# Mutating a nanobody against a helix-turn-helix protein

The target is a helix-turn-helix domain containing protein from Actinomycetes, possibly just one domain of it: MKADRPRRARQLGSEQVEQLIADYQSGATVYELGDRFGIERRTVSNILHRHGVPMRRRGLSPEQVDDAIHLYKLGWSLARVGDHFGVNHTTVLNKLRERGIPTRDSHGRPRVEAGGTR

The starting binder is a 123-residue nanobody: EVKLVESGGGLVQPGGSLRLSCAASGGDFDLIGMGWYRQTPGKQRDLVADISLSGRINYGDSVKGRFTISRDNTKNTVYLQMNSLKPEDTAVYYCARKDPRRGGYYERNYGYWGQGTQVTVSS

The two are predicted to dock like this:
Amino acid sequence: MKADRPRRARQLGSEQVEQLIADYQSGATVYELGDRFGIERRTVSNILHRHGVPMRRRGLSPEQVDDAIHLYKLGWSLARVGDHFGVNHTTVLNKLRERGIPTRDSHGRPRVEAGGTR
Amino acid sequence: EVKLVESGGGLVQPGGSLRLSCAASGGDFDLIGMGWYRQTPGKQRDLVADISLSGRINYGDSVKGRFTISRDNTKNTVYLQMNSLKPEDTAVYYCARKDPRRGGYYERNYGYWGQGTQVTVSS
């Protein structure tokens, strides 16, 4: 008899959370921390938010924003671009909008090339 | 596995020119930023030049106007053309590959380095 234990019951203990926060404040990205602690990037972000740790507002340098725009224009999704730089896709979206780059959405909003994320 | 191999170093007289090459393997070269750094014994590595995947270029102040970085994505190679060389350009020159995930705020955090090539500018 083999029990099907849900693997999603794992949560970080307080010591692990403190280490995660310390690592973040030392320069680790949410991507690196997700890998290091075996959790999703969104979970890392939620932990940081719940503990009052301000997210670094400049997740992409100006050079990285130029690079992100380049990849997006080659057809990359916001999620794929975000994964490439280790940032949330909303960070990518916000930076594209700040630069005036037209964006595609996943609802098939009318654009010549759009049908959603590619 | 990422590997970077520099070549083109050597001994040159002041005022001369050299062209360094860095052949990259083990990754999507056209999706990454590349750079050149140099180091003299006992000192930290200093930026010489870098070039992003979209073609944005930065130079160190001491080489601006004399050195030119370029990349050829069809050969997975980055180049450093060094003109008007001076004795103070003598160093080991390292090719470096940016890690796009490293730090977020620290665009020059490089995750992979070559073995280095010696440039000596002397009479």

The site is largely helical, with an acidic stretch (E63, D66, D67) and a more hydrophobic, ring-rich surface (H70, L71, W76, H84, F85). The nanobody's CDR2 loop lies along the acidic stretch and reaches H70 and L71. CDR1 meets W76 and H84, while CDR3 contacts include E63 and D83 through F85.

Residues are numbered sequentially along each chain, not by an antibody scheme. Each mutant is compared with the parent, the best design so far. All structures and changes in binding are computed, not measured.

## G103H

The short version for G103H: no predicted change in binding. In CDR3, G103 only grazes target T29. Histidine rests against target S61 and hydrogen-bonds to Q64 and the G59 backbone. The pose shifts, bringing binder Y105 onto target E63 and binder Y106 onto target S26. These extra contacts bring no clear benefit, and the parent stays.

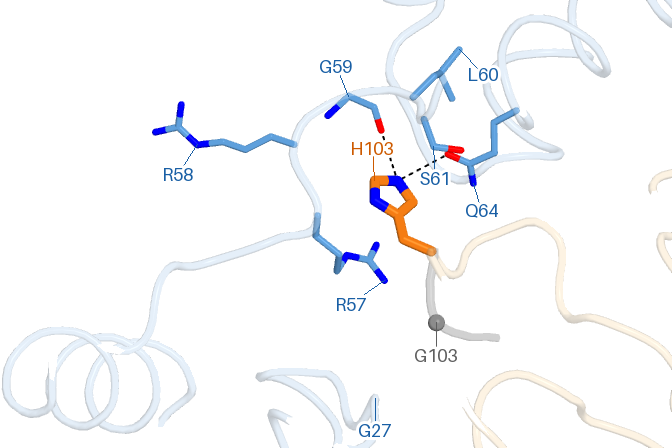
G103H near target G59, S61 and Q64, with the old side chain in gray, the new one in orange and target residues in blue. Here and below, any dashes link polar atoms that lie close in one sampled model; the text counts only contacts that most of the models share.

## Y105K

In a word, the prediction for Y105K is neutral. Binder Y105, in CDR3, has no stable partner in this parent, and lysine merely brushes target E32. Little is lost or gained, and tyrosine remains.

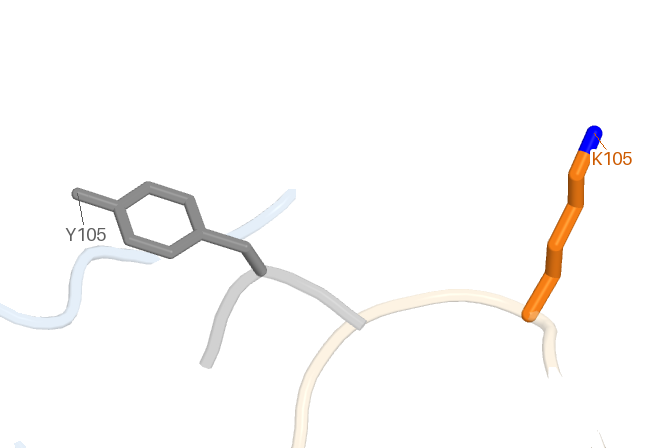
Y105K, with the old binder laid onto the new pose and no target residue close enough to draw.

## N58K

The binder bearing N58K is predicted to stick to the target better than the parent. In CDR2, N58 hydrogen-bonds to target E63, whereas lysine makes no lasting contact. The pose shifts: binder G104 gains a backbone hydrogen bond to E63, and binder Y105 settles against it. The binder's S52 stops packing there, and its D50 no longer sits near that like charge.

The gain may come from this rearrangement, or from adding positive charge near an acidic surface. N58K is carried forward.

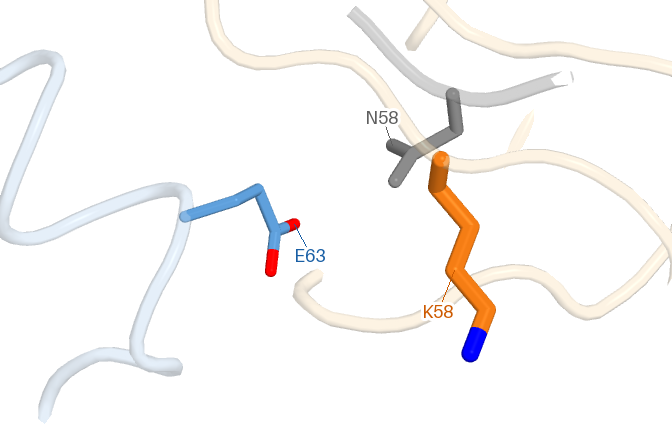
N58K beside target E63.

## Y105K on the N58K parent

Here Y105K means worse predicted binding. The tyrosine now lies against target E63, while its replacement only skims target S61. As the pose shifts, binder G104 loses its hydrogen bond, binder R56 loses packing against target P62 and E63, and binder D50 again approaches E63. A previously neutral mutation seems to carry a cost once the original residue has a partner. It is dropped.

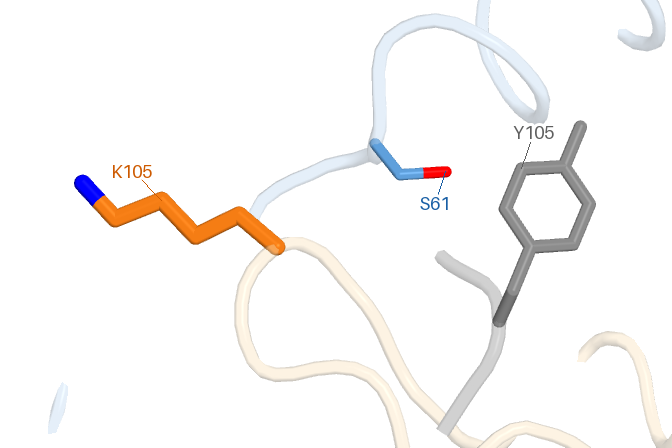
Y105K near target S61, with the old binder laid onto the new pose.

## L53Y, R56K and G104H

Summed up, the forecast for L53Y, R56K and G104H together is far worse. In the parent, binder L53 sits against target D67, H70 and L71, binder R56 forms a salt bridge with target D66, and the binder's G104 backbone bonds to target E63. The mutant cannot be placed reliably, so there are no new contacts to show which mutation is responsible. None is kept.

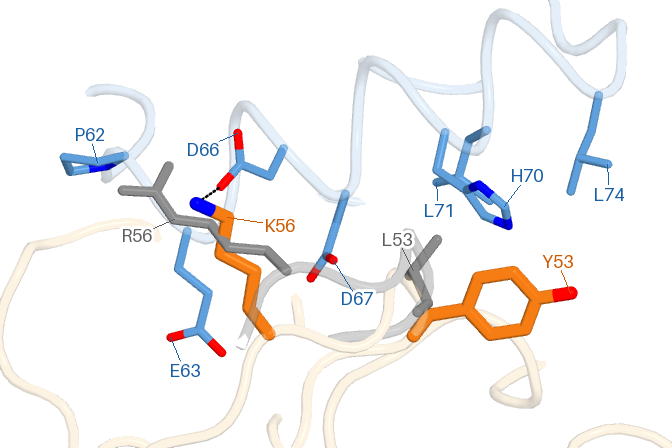
L53Y and R56K with target residues including E63, D66, D67, H70 and L71.

## G103Q

With G103Q, the binder is expected to hold the target better than the parent does. Glycine makes only glancing contacts, but glutamine packs against target S61 and Q64 and hydrogen-bonds to Q64 and the G59 backbone. Binder Y105 gains a hydrogen bond to target E63 as binder G104 loses its own.

A flexible amide plausibly suits this polar patch. Yet histidine made similar contacts without a gain, so the difference may lie in the side chain's fit or in the N58K background. G103Q joins the parent.

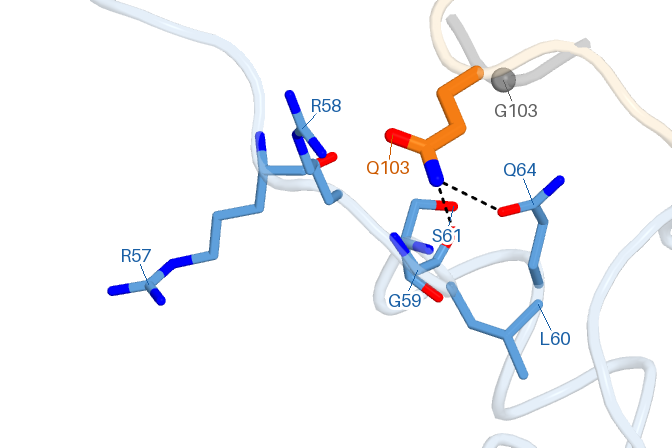
G103Q near target G59, S61 and Q64, with the old binder laid onto the new pose.

## D30N, L31F and Y105K

The short version for D30N, L31F and Y105K: binding is expected to be worse. In CDR1, position 30 has no regular partner before or after, and F31 keeps leucine's contacts with target W76 and H84 while adding L71. In CDR3, K105 gives up tyrosine's hydrogen bond and packing with target E63, and R108 leaves target G27 and A28. Y105K is a reasonable suspect, though it is not isolated here. The parent stands.

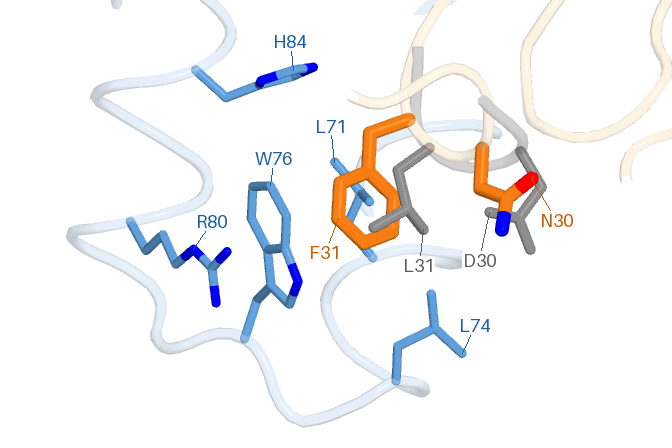
L31F and D30N with target L71, L74, W76, R80 and H84.

## L53W

In two words, the prediction for L53W is far worse. Tryptophan touches target D67, H70 and L71, as leucine does, and also reaches L74. The contacts alone do not explain the drop, though the bulky ring may fit poorly against this helix. Leucine stays.

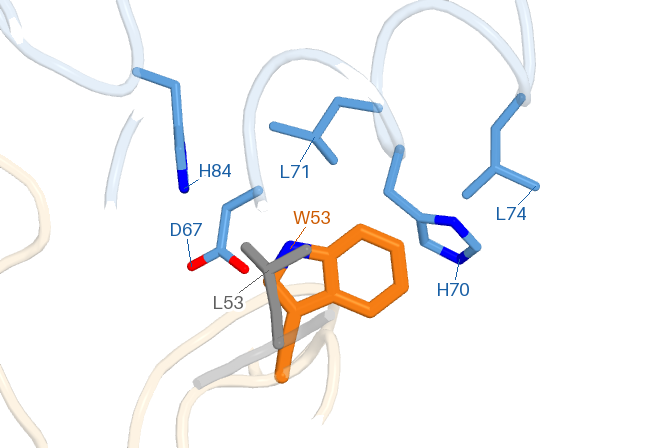
L53W with target D67, H70, L71, L74 and H84.

## L31F, Y105K and R108S

The binder bearing L31F, Y105K and R108S is modelled to stick less well than the parent. F31 again adds target L71, and K105 again loses target E63. Serine at 108 removes a like-charge encounter with target R36, but sacrifices arginine's packing against target G27 and A28. Binder R56, Q103 and Y106 also lose some packing. The cost cannot be pinned on one mutation, and all are discarded.

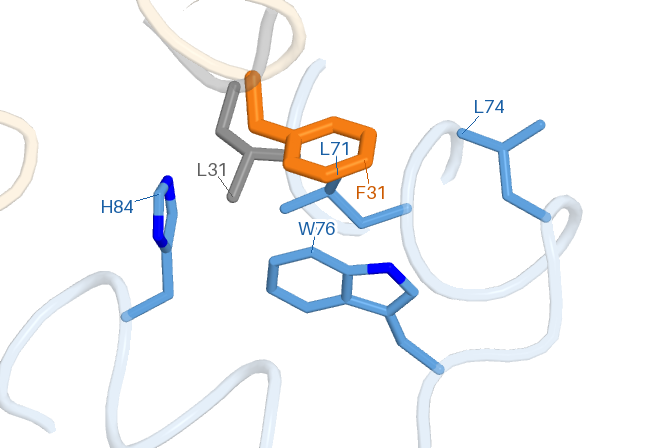
L31F near target L71, W76 and H84, with the old binder laid onto the new pose.

## L31F

For L31F alone, the short answer is no predicted change. Phenylalanine retains the packing against target W76 and the backbone hydrogen bond to H84, and extends to L71. Binder R101 also gains a salt bridge with target D83. The ring appears tolerated, which suggests that its companions caused the earlier losses. The parent is unchanged.

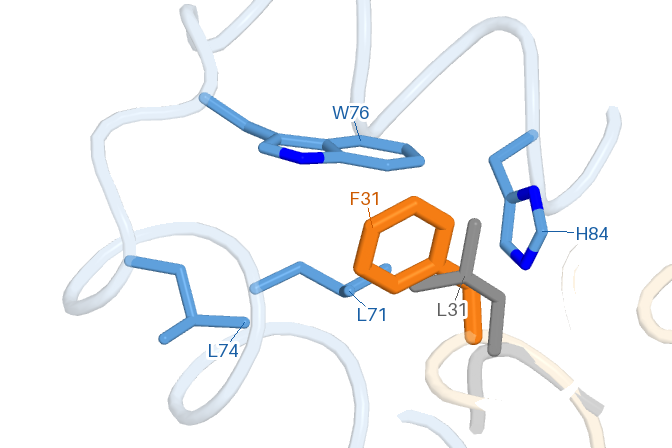
L31F with target L71, L74, W76 and H84.

## D99N

One word covers the computed effect of D99N: neutral. Neither aspartate nor asparagine at this CDR3 position engages the target consistently, which may be why removing the charge matters little. D99 is retained.

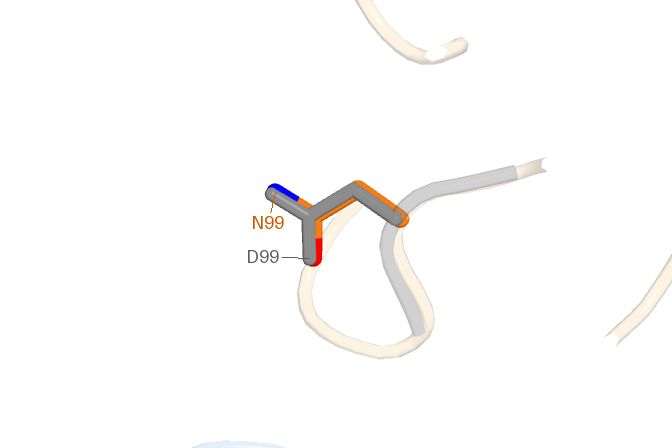
D99N, with no target residue close enough to draw.

## L31F, I32N and R102K

Carrying L31F, I32N and R102K, the binder is predicted to grip better than the parent. F31 adds its usual contact with target L71, while its CDR1 neighbour at 32 only grazes target H84 before and after. In CDR3, R102 has a salt bridge with target E32 and a backbone hydrogen bond to Q64, whereas K102 just brushes Q64.

These contacts do not account for the gain. Since L31F alone was neutral, I32N, R102K or the combination presumably matters. All three enter the parent.

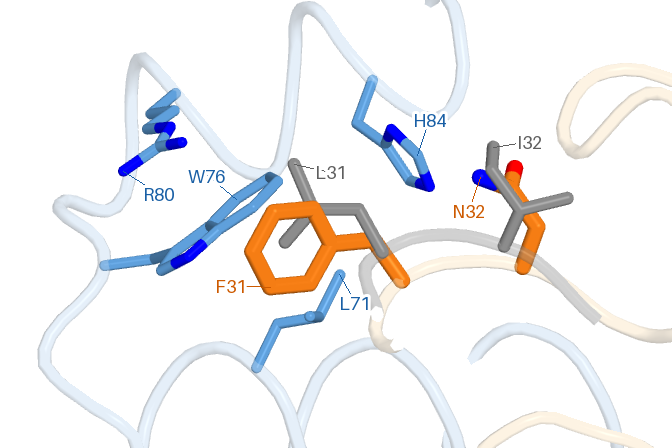
L31F and I32N with target L71, W76, R80 and H84.

## L53Q

The short version for L53Q: weaker binding is predicted. Glutamine keeps leucine's packing partners and adds hydrogen bonds to target H70 and the D67 backbone. Elsewhere, binder Y105 loses its hydrogen bond to target E63, although like-charge encounters at binder D50 and R108 also disappear. Burying an amide means stripping away its water, a cost the new bonds may not repay. Leucine is kept.

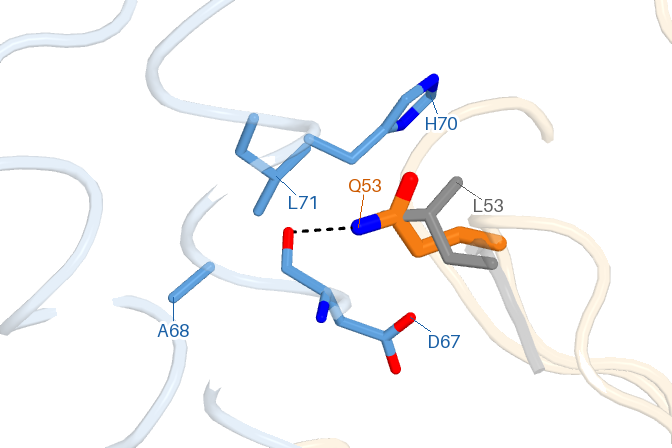
L53Q with target D67, A68, H70 and L71.

## N109Y

In a word, N109Y is expected to be neutral. N109, in CDR3, lightly touches target S26, while tyrosine hydrogen-bonds to target E32. Such a bond may be worth little more than the bonds to water it replaces. The mutation is not adopted.

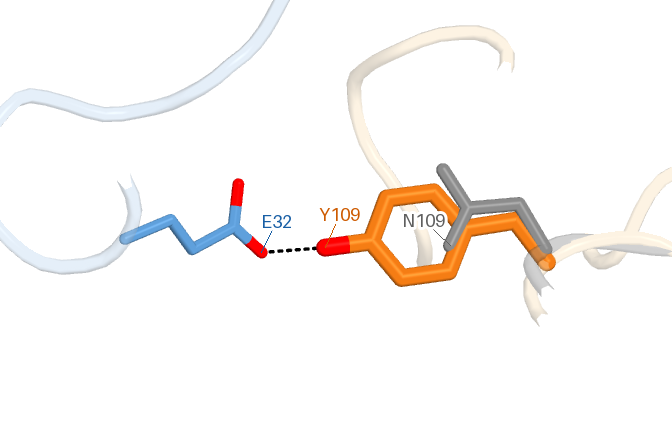
N109Y near target E32, with the old binder laid onto the new pose.

## F31M, P100L and N109S

The binder bearing F31M, P100L and N109S is predicted to stick far worse than the parent. Binder F31 normally covers target L71 and W76, and binder P100 lies against target H84 and F85 with a backbone hydrogen bond to Q64. N109 hardly participates. No dependable pose emerges for the mutant. Losing proline's rigidity might unsettle CDR3, but P100L is not tested alone. The parent is retained.

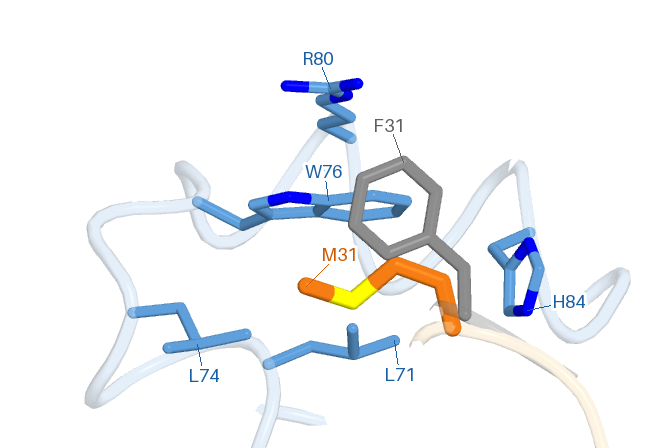
F31M near target L71, W76 and H84, with the mutant laid onto the parent's pose.

## The resulting design

The best design carries L31F, I32N, N58K, R102K and G103Q: EVKLVESGGGLVQPGGSLRLSCAASGGDFDFNGMGWYRQTPGKQRDLVADISLSGRIKYGDSVKGRFTISRDNTKNTVYLQMNSLKPEDTAVYYCARKDPRKQGYYERNYGYWGQGTQVTVSS

It is predicted to bind far better than the starting nanobody, with moderate confidence in the modelled interface.

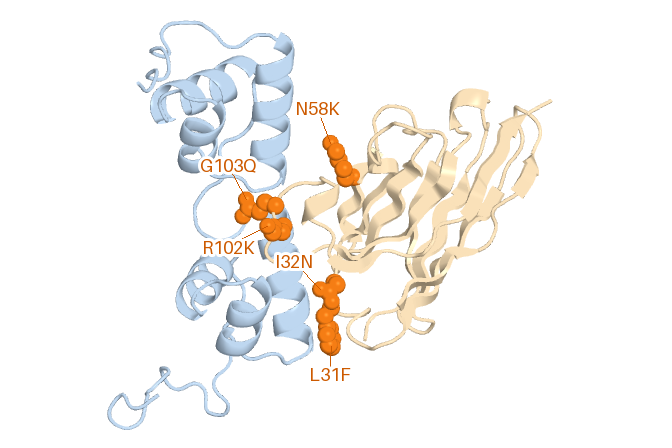
The whole final complex, with the target in pale blue, the binder in pale orange and side chains that differ from the start as orange spheres.

## What this target wants

Along the acidic stretch, the predictions favor positive charges and hydrogen-bond donors. Binder R56 pairs with target D66, binder K98 and Y105 engage target E63, and binder S52 and S54 bond to target D67. Of these, only Y105 is probed alone, and lysine is a poor substitute once the tyrosine meets E63.

On the more hydrophobic surface, they favor a medium-sized nonpolar leucine at binder position 53, where bulky tryptophan and polar glutamine are best avoided. Position 31 accepts leucine or phenylalanine against target W76, and keeping binder P100 against target H84 and F85 looks prudent.

They also favor glutamine at binder position 103, facing target G59, S61 and Q64, and lysine at binder position 58, despite its lack of a steady partner. F31, N32 and K102 are favored only as a set. An added contact, by itself, is a poor guide to better predicted binding.